Recognition of a phage tail assembly protein by a helical minibinder

A lysine on a short loop between two strands was the most distinctive residue of the site on this target, a phage tail assembly protein from Burkholderiales. The binder was a helical miniprotein of 78 residues.

Target sequence: MAKLTLKHPLVVGKTTIAHLTFREYTTAEDYLAFDKRGGVAQRIALIASMTGTDEELVKRLRGPDYRRAEKMADGLMAADEDEAGDGAGDESDTSPEDPQAAEAQKK

Starting binder: PSEREIERLFRELLRDSEDPAEGFLAFAIRIRQMAEEMSEREARRIIMKAKRVLEREARRMGPEAEDFKRRAFRILGL

The predicted pose of the binder on its target:
């Protein structure tokens, strides 16, 4: 897990959020954010999904903390793109086109 | 912590919050923070205790609390 320490912790009642914890992997559920919204709203939904944090709380991040969270979310998405597309030109002869093709990353 | 202690924590956070939605969120976040410092087995136990507390308290508060419970569940990974 990757932790992002907030420079401006969020306060929810008497509870304080001092860091966001990103999963080291994404799921298709994270990608649902792309279907619903665009721009910043999309980024907020992604951060919320990847950290298990309520969207309304993510909206309350101070700007610098939001930009760091956005960068971490973008990094995860970029890693997915590299892994999914890695060898696309090289593996086209062996990758059947089905949902299980995700395992084409075996080597 | 016992389920009774977790129920007291929920009641305290709810009472100290400006509205019930914030109370549910504050509780879920607190439980998740505690679980992050526990073994995987203990974390599952505290989360399940918290789940039972949330279900019971939401039932007592009526249908309007169903949304609050659902948002809290999402934070807990339920």
């Amino acid at each position: 897990m990757a932790k992002l320490t907030l420079k401006h912790p969020l306060v929810v009642g008497k509870t304080t959020i001092a860091h966001l914890t990103f999963r080291e992997y994404t799921t298709a559920e994270d990608y649902l954010a792309f279907d619903k919204r665009g721009g910043v709203a999309q980024r907020i939904a992604l951060i919320a999904s990847m950290t298990g944090t309520d969207e309304e709380l993510v909206k309350r991040l101070r700007g610098p903390d939001y930009r760091r969270a956005e960068k971490m979310a973008d990094g995860l998405m970029a890693a997915d793109e590299d892994e999914a597309g890695d060898g696309a030109g090289d593996e086209s002869d062996t990758s059947p086109e089905d949902p299980q093709a995700a395992e084409a990353q075996k080597k | 912590p016992s389920e009774r202690e977790i129920e007291r924590l929920f009641r305290e956070l709810l009472r100290d919050s400006e509205d019930p939605a914030e109370g549910f969120l504050a509780f879920a976040i607190r439980i998740r923070q505690m679980a992050e410092e526990m073994s995987e087995r203990e974390a599952r136990r505290i989360i399940m205790k918290a789940k039972r507390v949330l279900e019971r308290e939401a039932r007592r508060m009526g249908p309007e609390a169903e949304d609050f419970k659902r948002r809290a569940f999402r934070i807990l990974g339920l």

All structures here were modeled, and every effect on binding is a prediction drawn from them, not a measurement.

At the start, binder D16 formed a salt bridge with that lysine, target K14. The binder's second helix lay along the target stretch from V12 to I17 and also reached T51, G52 and D54. From helix 4, binder R71 paired with target D54. A script made each candidate from the current lead, the best design up to that point.

1. The substitution I29K was classified as reducing predicted affinity. Binder I29, on helix 2, had rested against target V12, T15 and I17, and the lysine variant could not be placed reliably. A charge among these largely nonpolar groups probably gave up water without gaining a partner. The starting design remained the current lead.

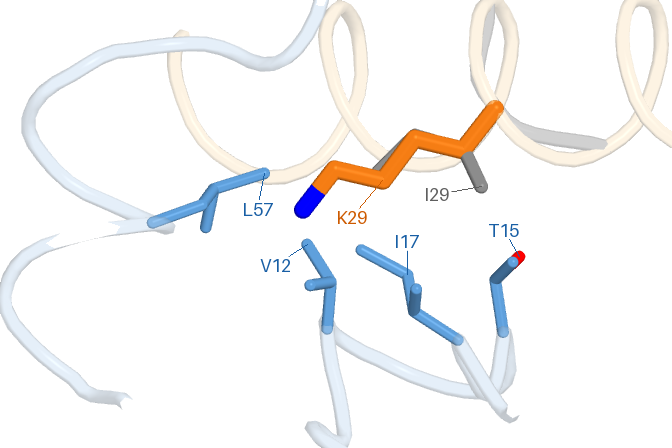
I29K is overlaid on the earlier pose, with the old side chain gray, the new one orange and target V12, T15, I17 and L57 blue. Dashes in these pictures mark polar contacts in a single prediction; only those that persist from model to model count as bonds in the text.

2. The candidate carrying D16S and E22K was a weaker predicted binder and was dropped. Binder D16, on helix 1, had paired with target K14, while E22, on helix 2, had touched target V12 and hydrogen-bonded to the backbone of G13. No dependable arrangement emerged, and this candidate alone could not separate the lost salt bridge from the reversed charge.

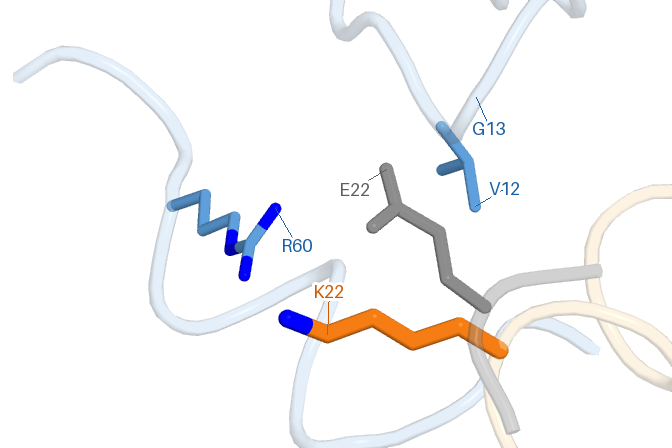
E22K is shown with target V12, G13 and R60.

3. D16S alone left the modeled binder about as sticky toward the target as before, and was not kept. Serine still touched target K14 but lacked the salt bridge, which therefore seemed to add little overall. By implication, E22K was the likelier cause of the preceding loss.

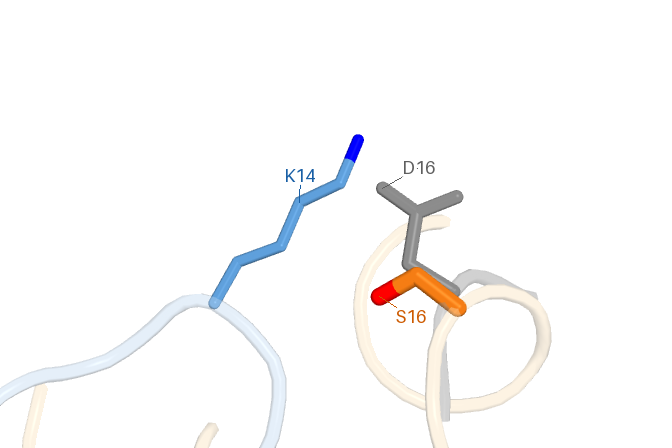
D16S is shown beside target K14.

4. A26W made predicted binding weaker and was discarded. Binder A26, on helix 2, had sat against target V12 while its backbone hydrogen-bonded to target T15. The tryptophan candidate had no well-defined binding mode, presumably because so close an approach left no room for an indole ring.

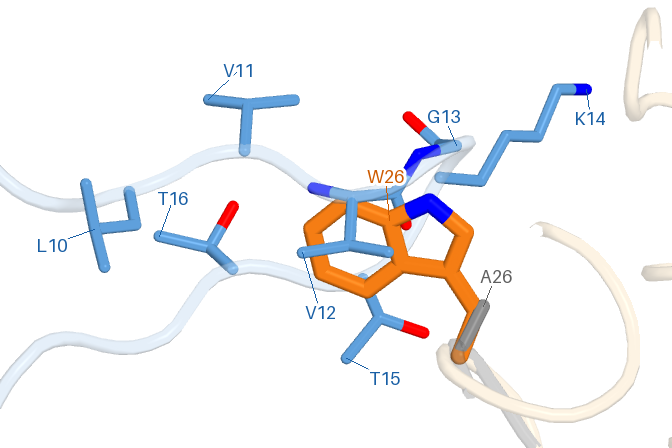
A26W is overlaid on the earlier pose beside target residues L10 through T16.

5. According to the prediction, Q33H with E36G made the binder worse at holding the target, and neither was retained. On helix 2, Q33 had hydrogen-bonded to the backbone of target T16, whereas E36 only grazed target H19. The new geometry was uncertain. Histidine may have missed the hydrogen bond, or glycine may have loosened the helix.

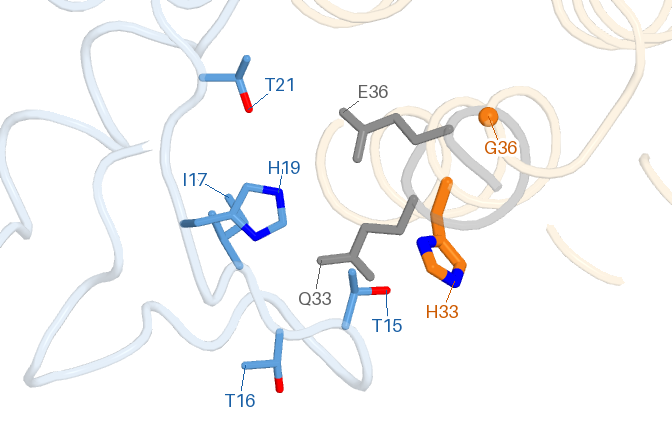
Q33H and E36G are shown with target T15, T16, I17, H19 and T21.

6. The pair Q33E and R74Q was computed to be affinity-reducing and was set aside. Binder R74, on helix 4, had made only marginal contact with target G52. Glutamate at 33 lacked glutamine's hydrogen-bond donor, which might have broken the link to target T16, but no reliable complex was obtained and neither substitution was isolated.

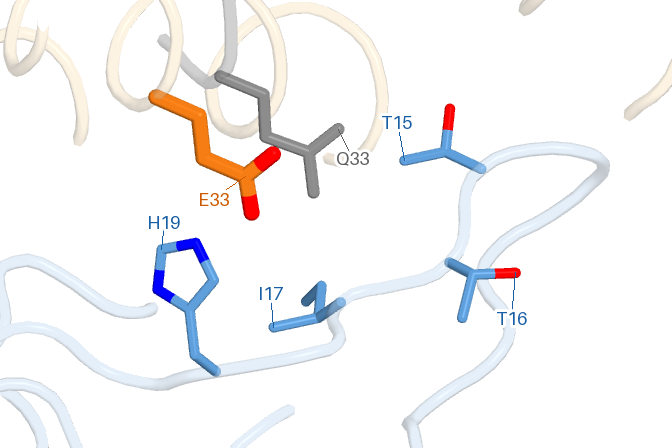
Q33E is shown with target T15, T16, I17 and H19.

7. As a variant of the current lead, I75E was a weaker predicted binder. Binder I75, on helix 4, had just brushed target G52 and D54. The candidate's placement was unresolved, although repulsion between the new carboxylate and target D54 offered a plausible explanation. Isoleucine stayed.

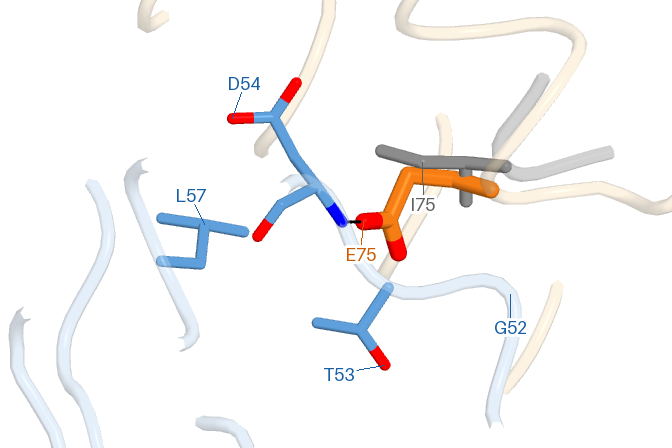
I75E is shown with target G52, T53, D54 and L57.

8. E18K rendered the binder stickier toward the target in the model, and this candidate became the current lead. Position 18 lay in the binder loop between helices 1 and 2. Neither glutamate nor lysine kept a persistent contact with the target, so the contacts did not explain the gain.

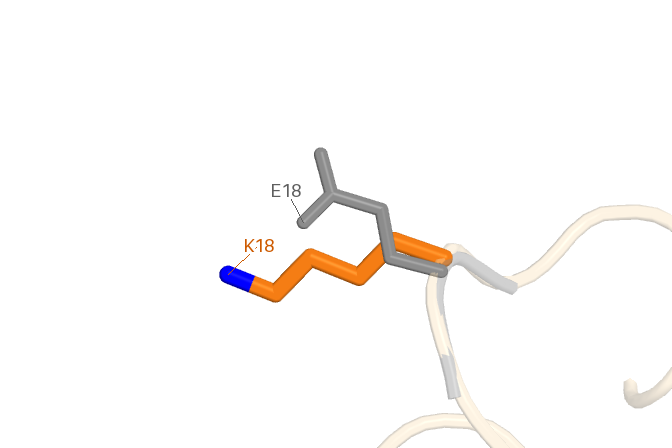
E18K is shown with no target residue near enough to draw.

9. E22D with K49A made predicted binding stronger, and both were carried forward. The shorter acid at 22 still touched target V12 but exchanged its contacts with G13 for a salt bridge to target R60. Binder I75 settled against target T53, while binder I29 lost target V12 and binder R32 lost its hydrogen bond to target T51. Position 49, on helix 3, had no lasting target contact in either form. The new ion pair was thus the likelier cause, though it was not tested alone.

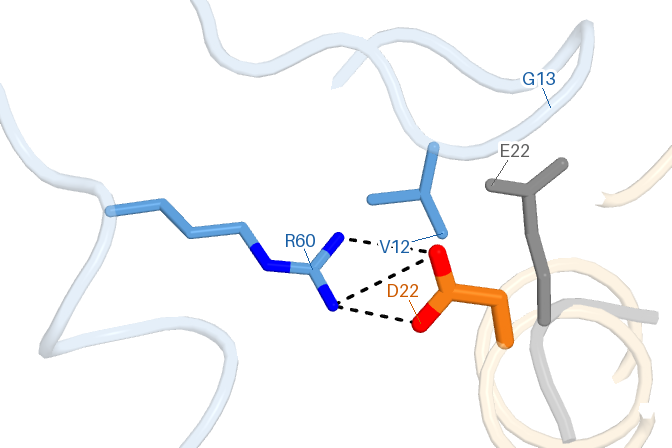
E22D is shown with target V12, G13 and R60.

10. In the prediction, D16N with Q33F made the binder far worse at holding the target, and both were rejected. Asparagine removed the charge facing target K14, and the phenylalanine side chain could not hydrogen-bond to target T16. No credible docking was found. Since serine had been tolerated at binder position 16, suspicion fell mainly on Q33F.

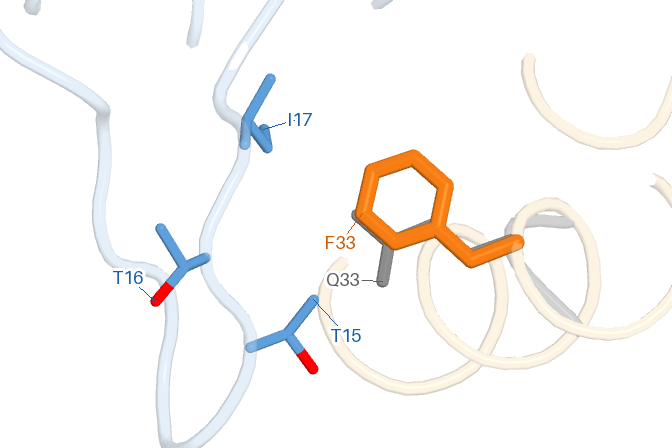
Q33F is shown with target T15, T16 and I17.

11. D16A was classified as enhancing predicted affinity and joined the current lead. Alanine gave up the salt bridge but still lay against target K14. Exposed ion pairs often repay little of their desolvation cost, and alanine suits both a helix and the hydrocarbon stem of lysine. Serine, being more polar and a poorer helix former, may have lacked those advantages.

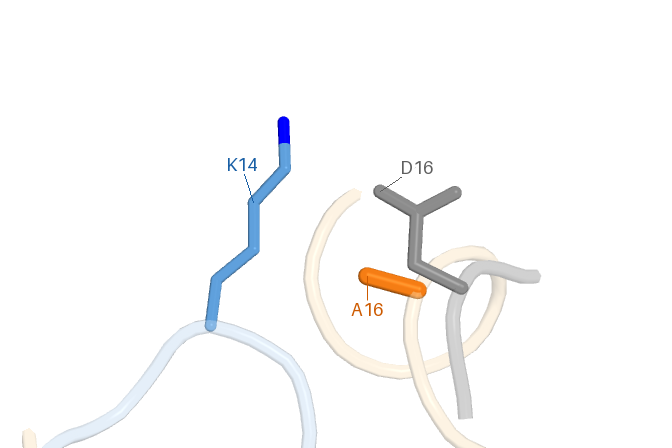
D16A is shown beside target K14.

12. The I29Y candidate was a weaker predicted binder than the current lead and went no further. Tyrosine kept the contact with target I17, reached T53 and L57, and hydrogen-bonded to T53. However, it no longer touched target T15, and binder I75 lost its hold on target T53. The added contacts apparently did not repay the packing they displaced.

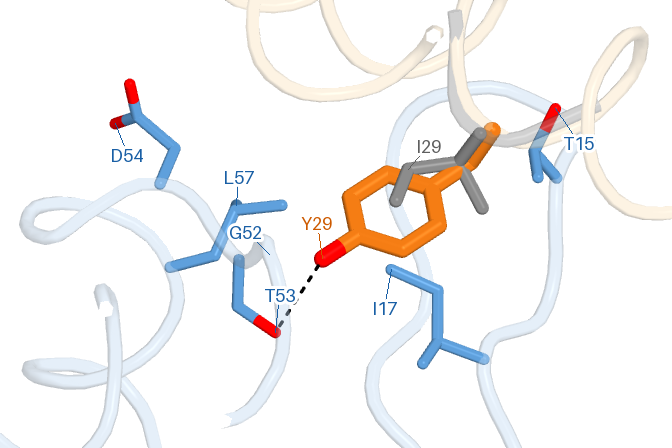
I29Y is shown among target residues including T15, I17, T53 and L57.

13. S17V with R45E rendered the modeled binder stickier, and both were adopted. In the binder loop, S17 had scarcely reached target G13, whereas valine nestled against target V12. Binder E12 gained contact with target K14, binder A16 met target G13, and binder K18 no longer lay near the like charge of target R60. Position 45, on helix 3, had no regular target contact before or after. Better seating of the loop was a plausible cause, although the charge reversal could also have contributed.

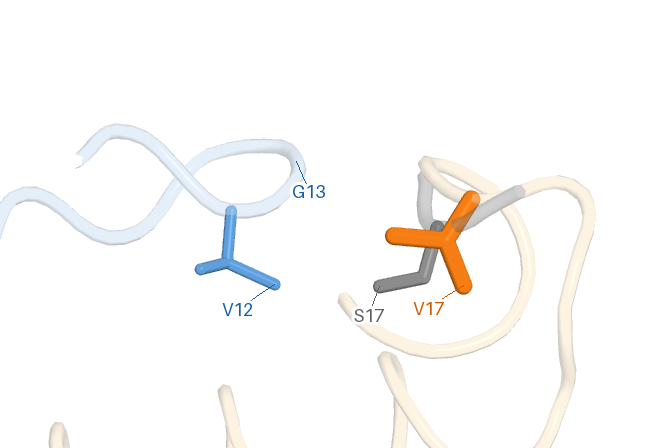
S17V is shown with target V12 and G13.

14. L25Y with I75Y made predicted binding much weaker, leaving the current lead unchanged. Binder L25, on helix 2, had leaned on target D54 and L57, and binder I75 on target T53. The candidate found no settled orientation. One or both rings probably overcrowded a patch already filled by aliphatic side chains.

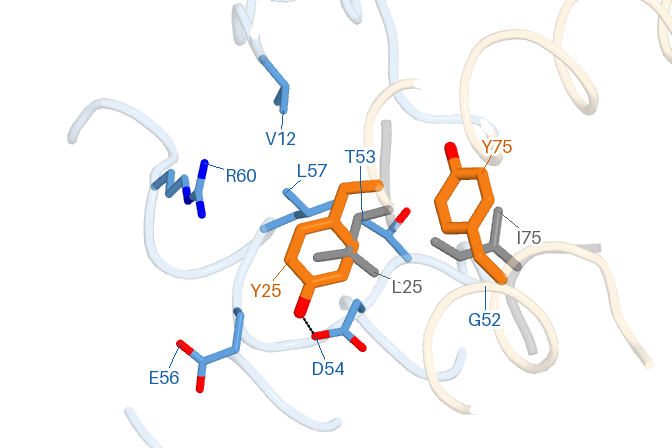
L25Y and I75Y are shown among target residues including T53, D54, L57 and R60.

15. According to the prediction, R71Y made the binder far worse at holding the target, so arginine was retained. Tyrosine could not replace the salt bridge from helix 4 to target D54, and the complex could no longer be modeled with confidence. This ion pair appeared to be an anchor, though the ring's bulk may have added to the loss.

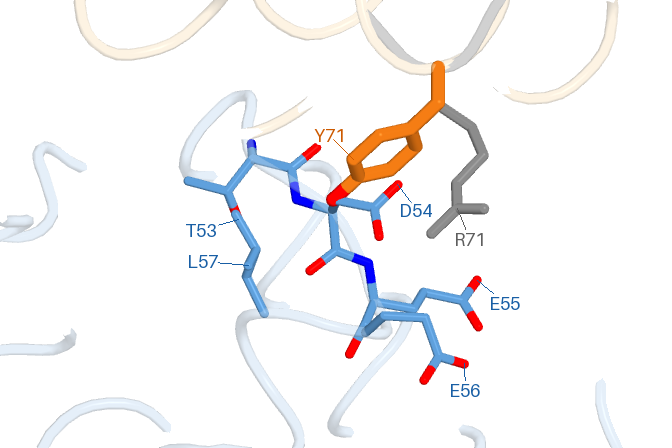
R71Y is overlaid on the earlier pose beside target residues T53 through L57.

16. The pair D22V and A26L was computed to be strongly affinity-reducing and was discarded. Both original residues had touched target V12, with D22 also bridging to target R60 and the A26 backbone bonding to target T15. No trustworthy structure resulted. Loss of the acid, crowding at 26, or both would have agreed with the E22K and A26W candidates.

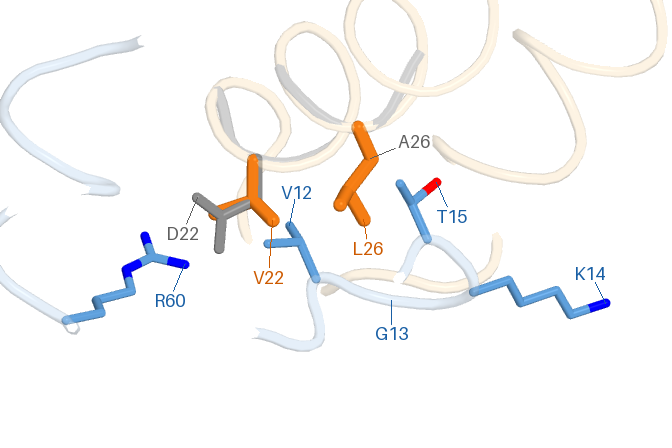
D22V and A26L are overlaid on the earlier pose with target V12, G13, K14, T15 and R60.

17. As a variant of the current lead, E7D was predicted to be about equally effective, and it was not adopted. Neither acid at this helix 1 position engaged the target consistently, so removing a methylene group presumably changed little at the interface.

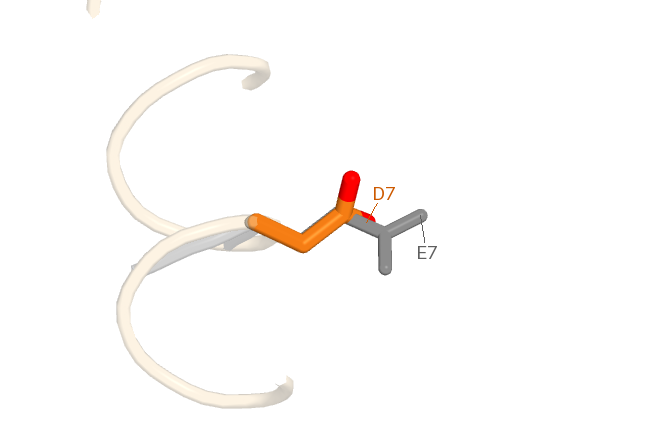
E7D is shown with no target residue close enough to appear.

18. The reversion A16D made predicted binding weaker, and alanine stayed. Aspartate touched target K14 and hydrogen-bonded to its backbone, but lost alanine's contact with target G13. Binder E12 and L13 also ceased to pack against target K14, as did binder I75 against target T53. The hydrogen bond seemed a poor exchange for that packing, in keeping with the earlier result for D16A.

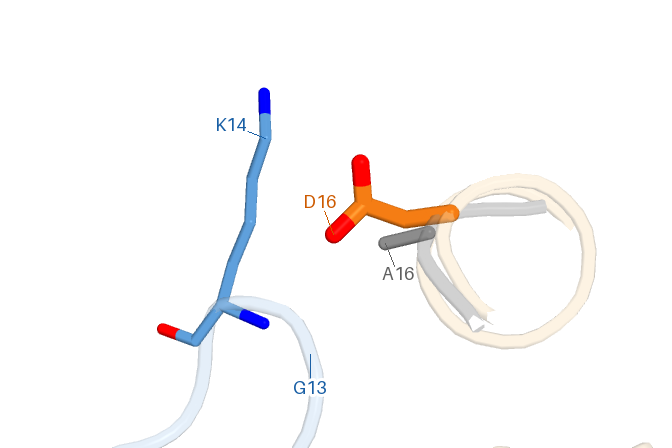
A16D is shown with target G13 and K14.

The best design overall was candidate 13, which carried D16A, S17V, E18K, E22D, R45E and K49A. It was predicted to bind far better than the starting design, and its interface was modeled with confidence.

Final binder: PSEREIERLFRELLRAVKDPADGFLAFAIRIRQMAEEMSEREAREIIMAAKRVLEREARRMGPEAEDFKRRAFRILGL

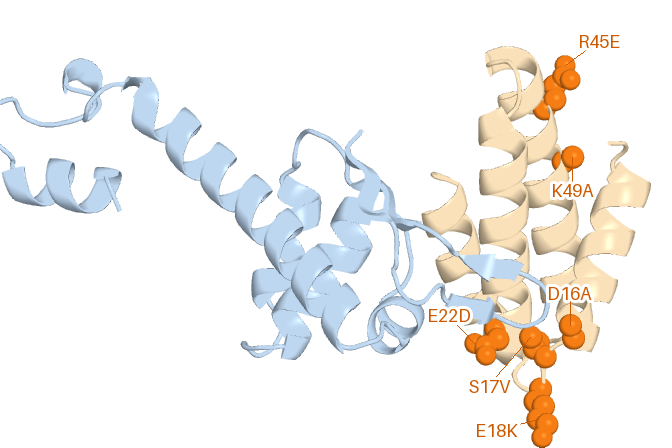
The final complex is shown with the target pale blue, the binder pale orange and the side chains that differ from the start as orange spheres.

Around the target's K14 loop and its flanking strands, the predictions favored compact nonpolar side chains on the binder: alanine at 16 against G13 and K14, valine at 17 and alanine at 26 against V12, and isoleucine at 29 against T15 and I17. Glutamine at 33 supplied a hydrogen bond to the target backbone. Binder E12, L13, R30 and R32 also made contacts but were never varied. At the neighboring target patch, the predictions favored complementary charges, with binder R71 facing D54 and binder D22 facing R60, alongside aliphatic residues at 25 and 75. The preferences at binder positions 17, 22, 25 and 33 rested on paired substitutions and were less certain.

The predictions disfavored bulk at 26, lysine or tyrosine at 29, glutamate at 75 and a return to aspartate at 16. The largest expected losses came with tyrosine in place of R71, and with pairs that put an aromatic ring at 33, put rings at 25 and 75, or removed the acid at 22 while enlarging 26.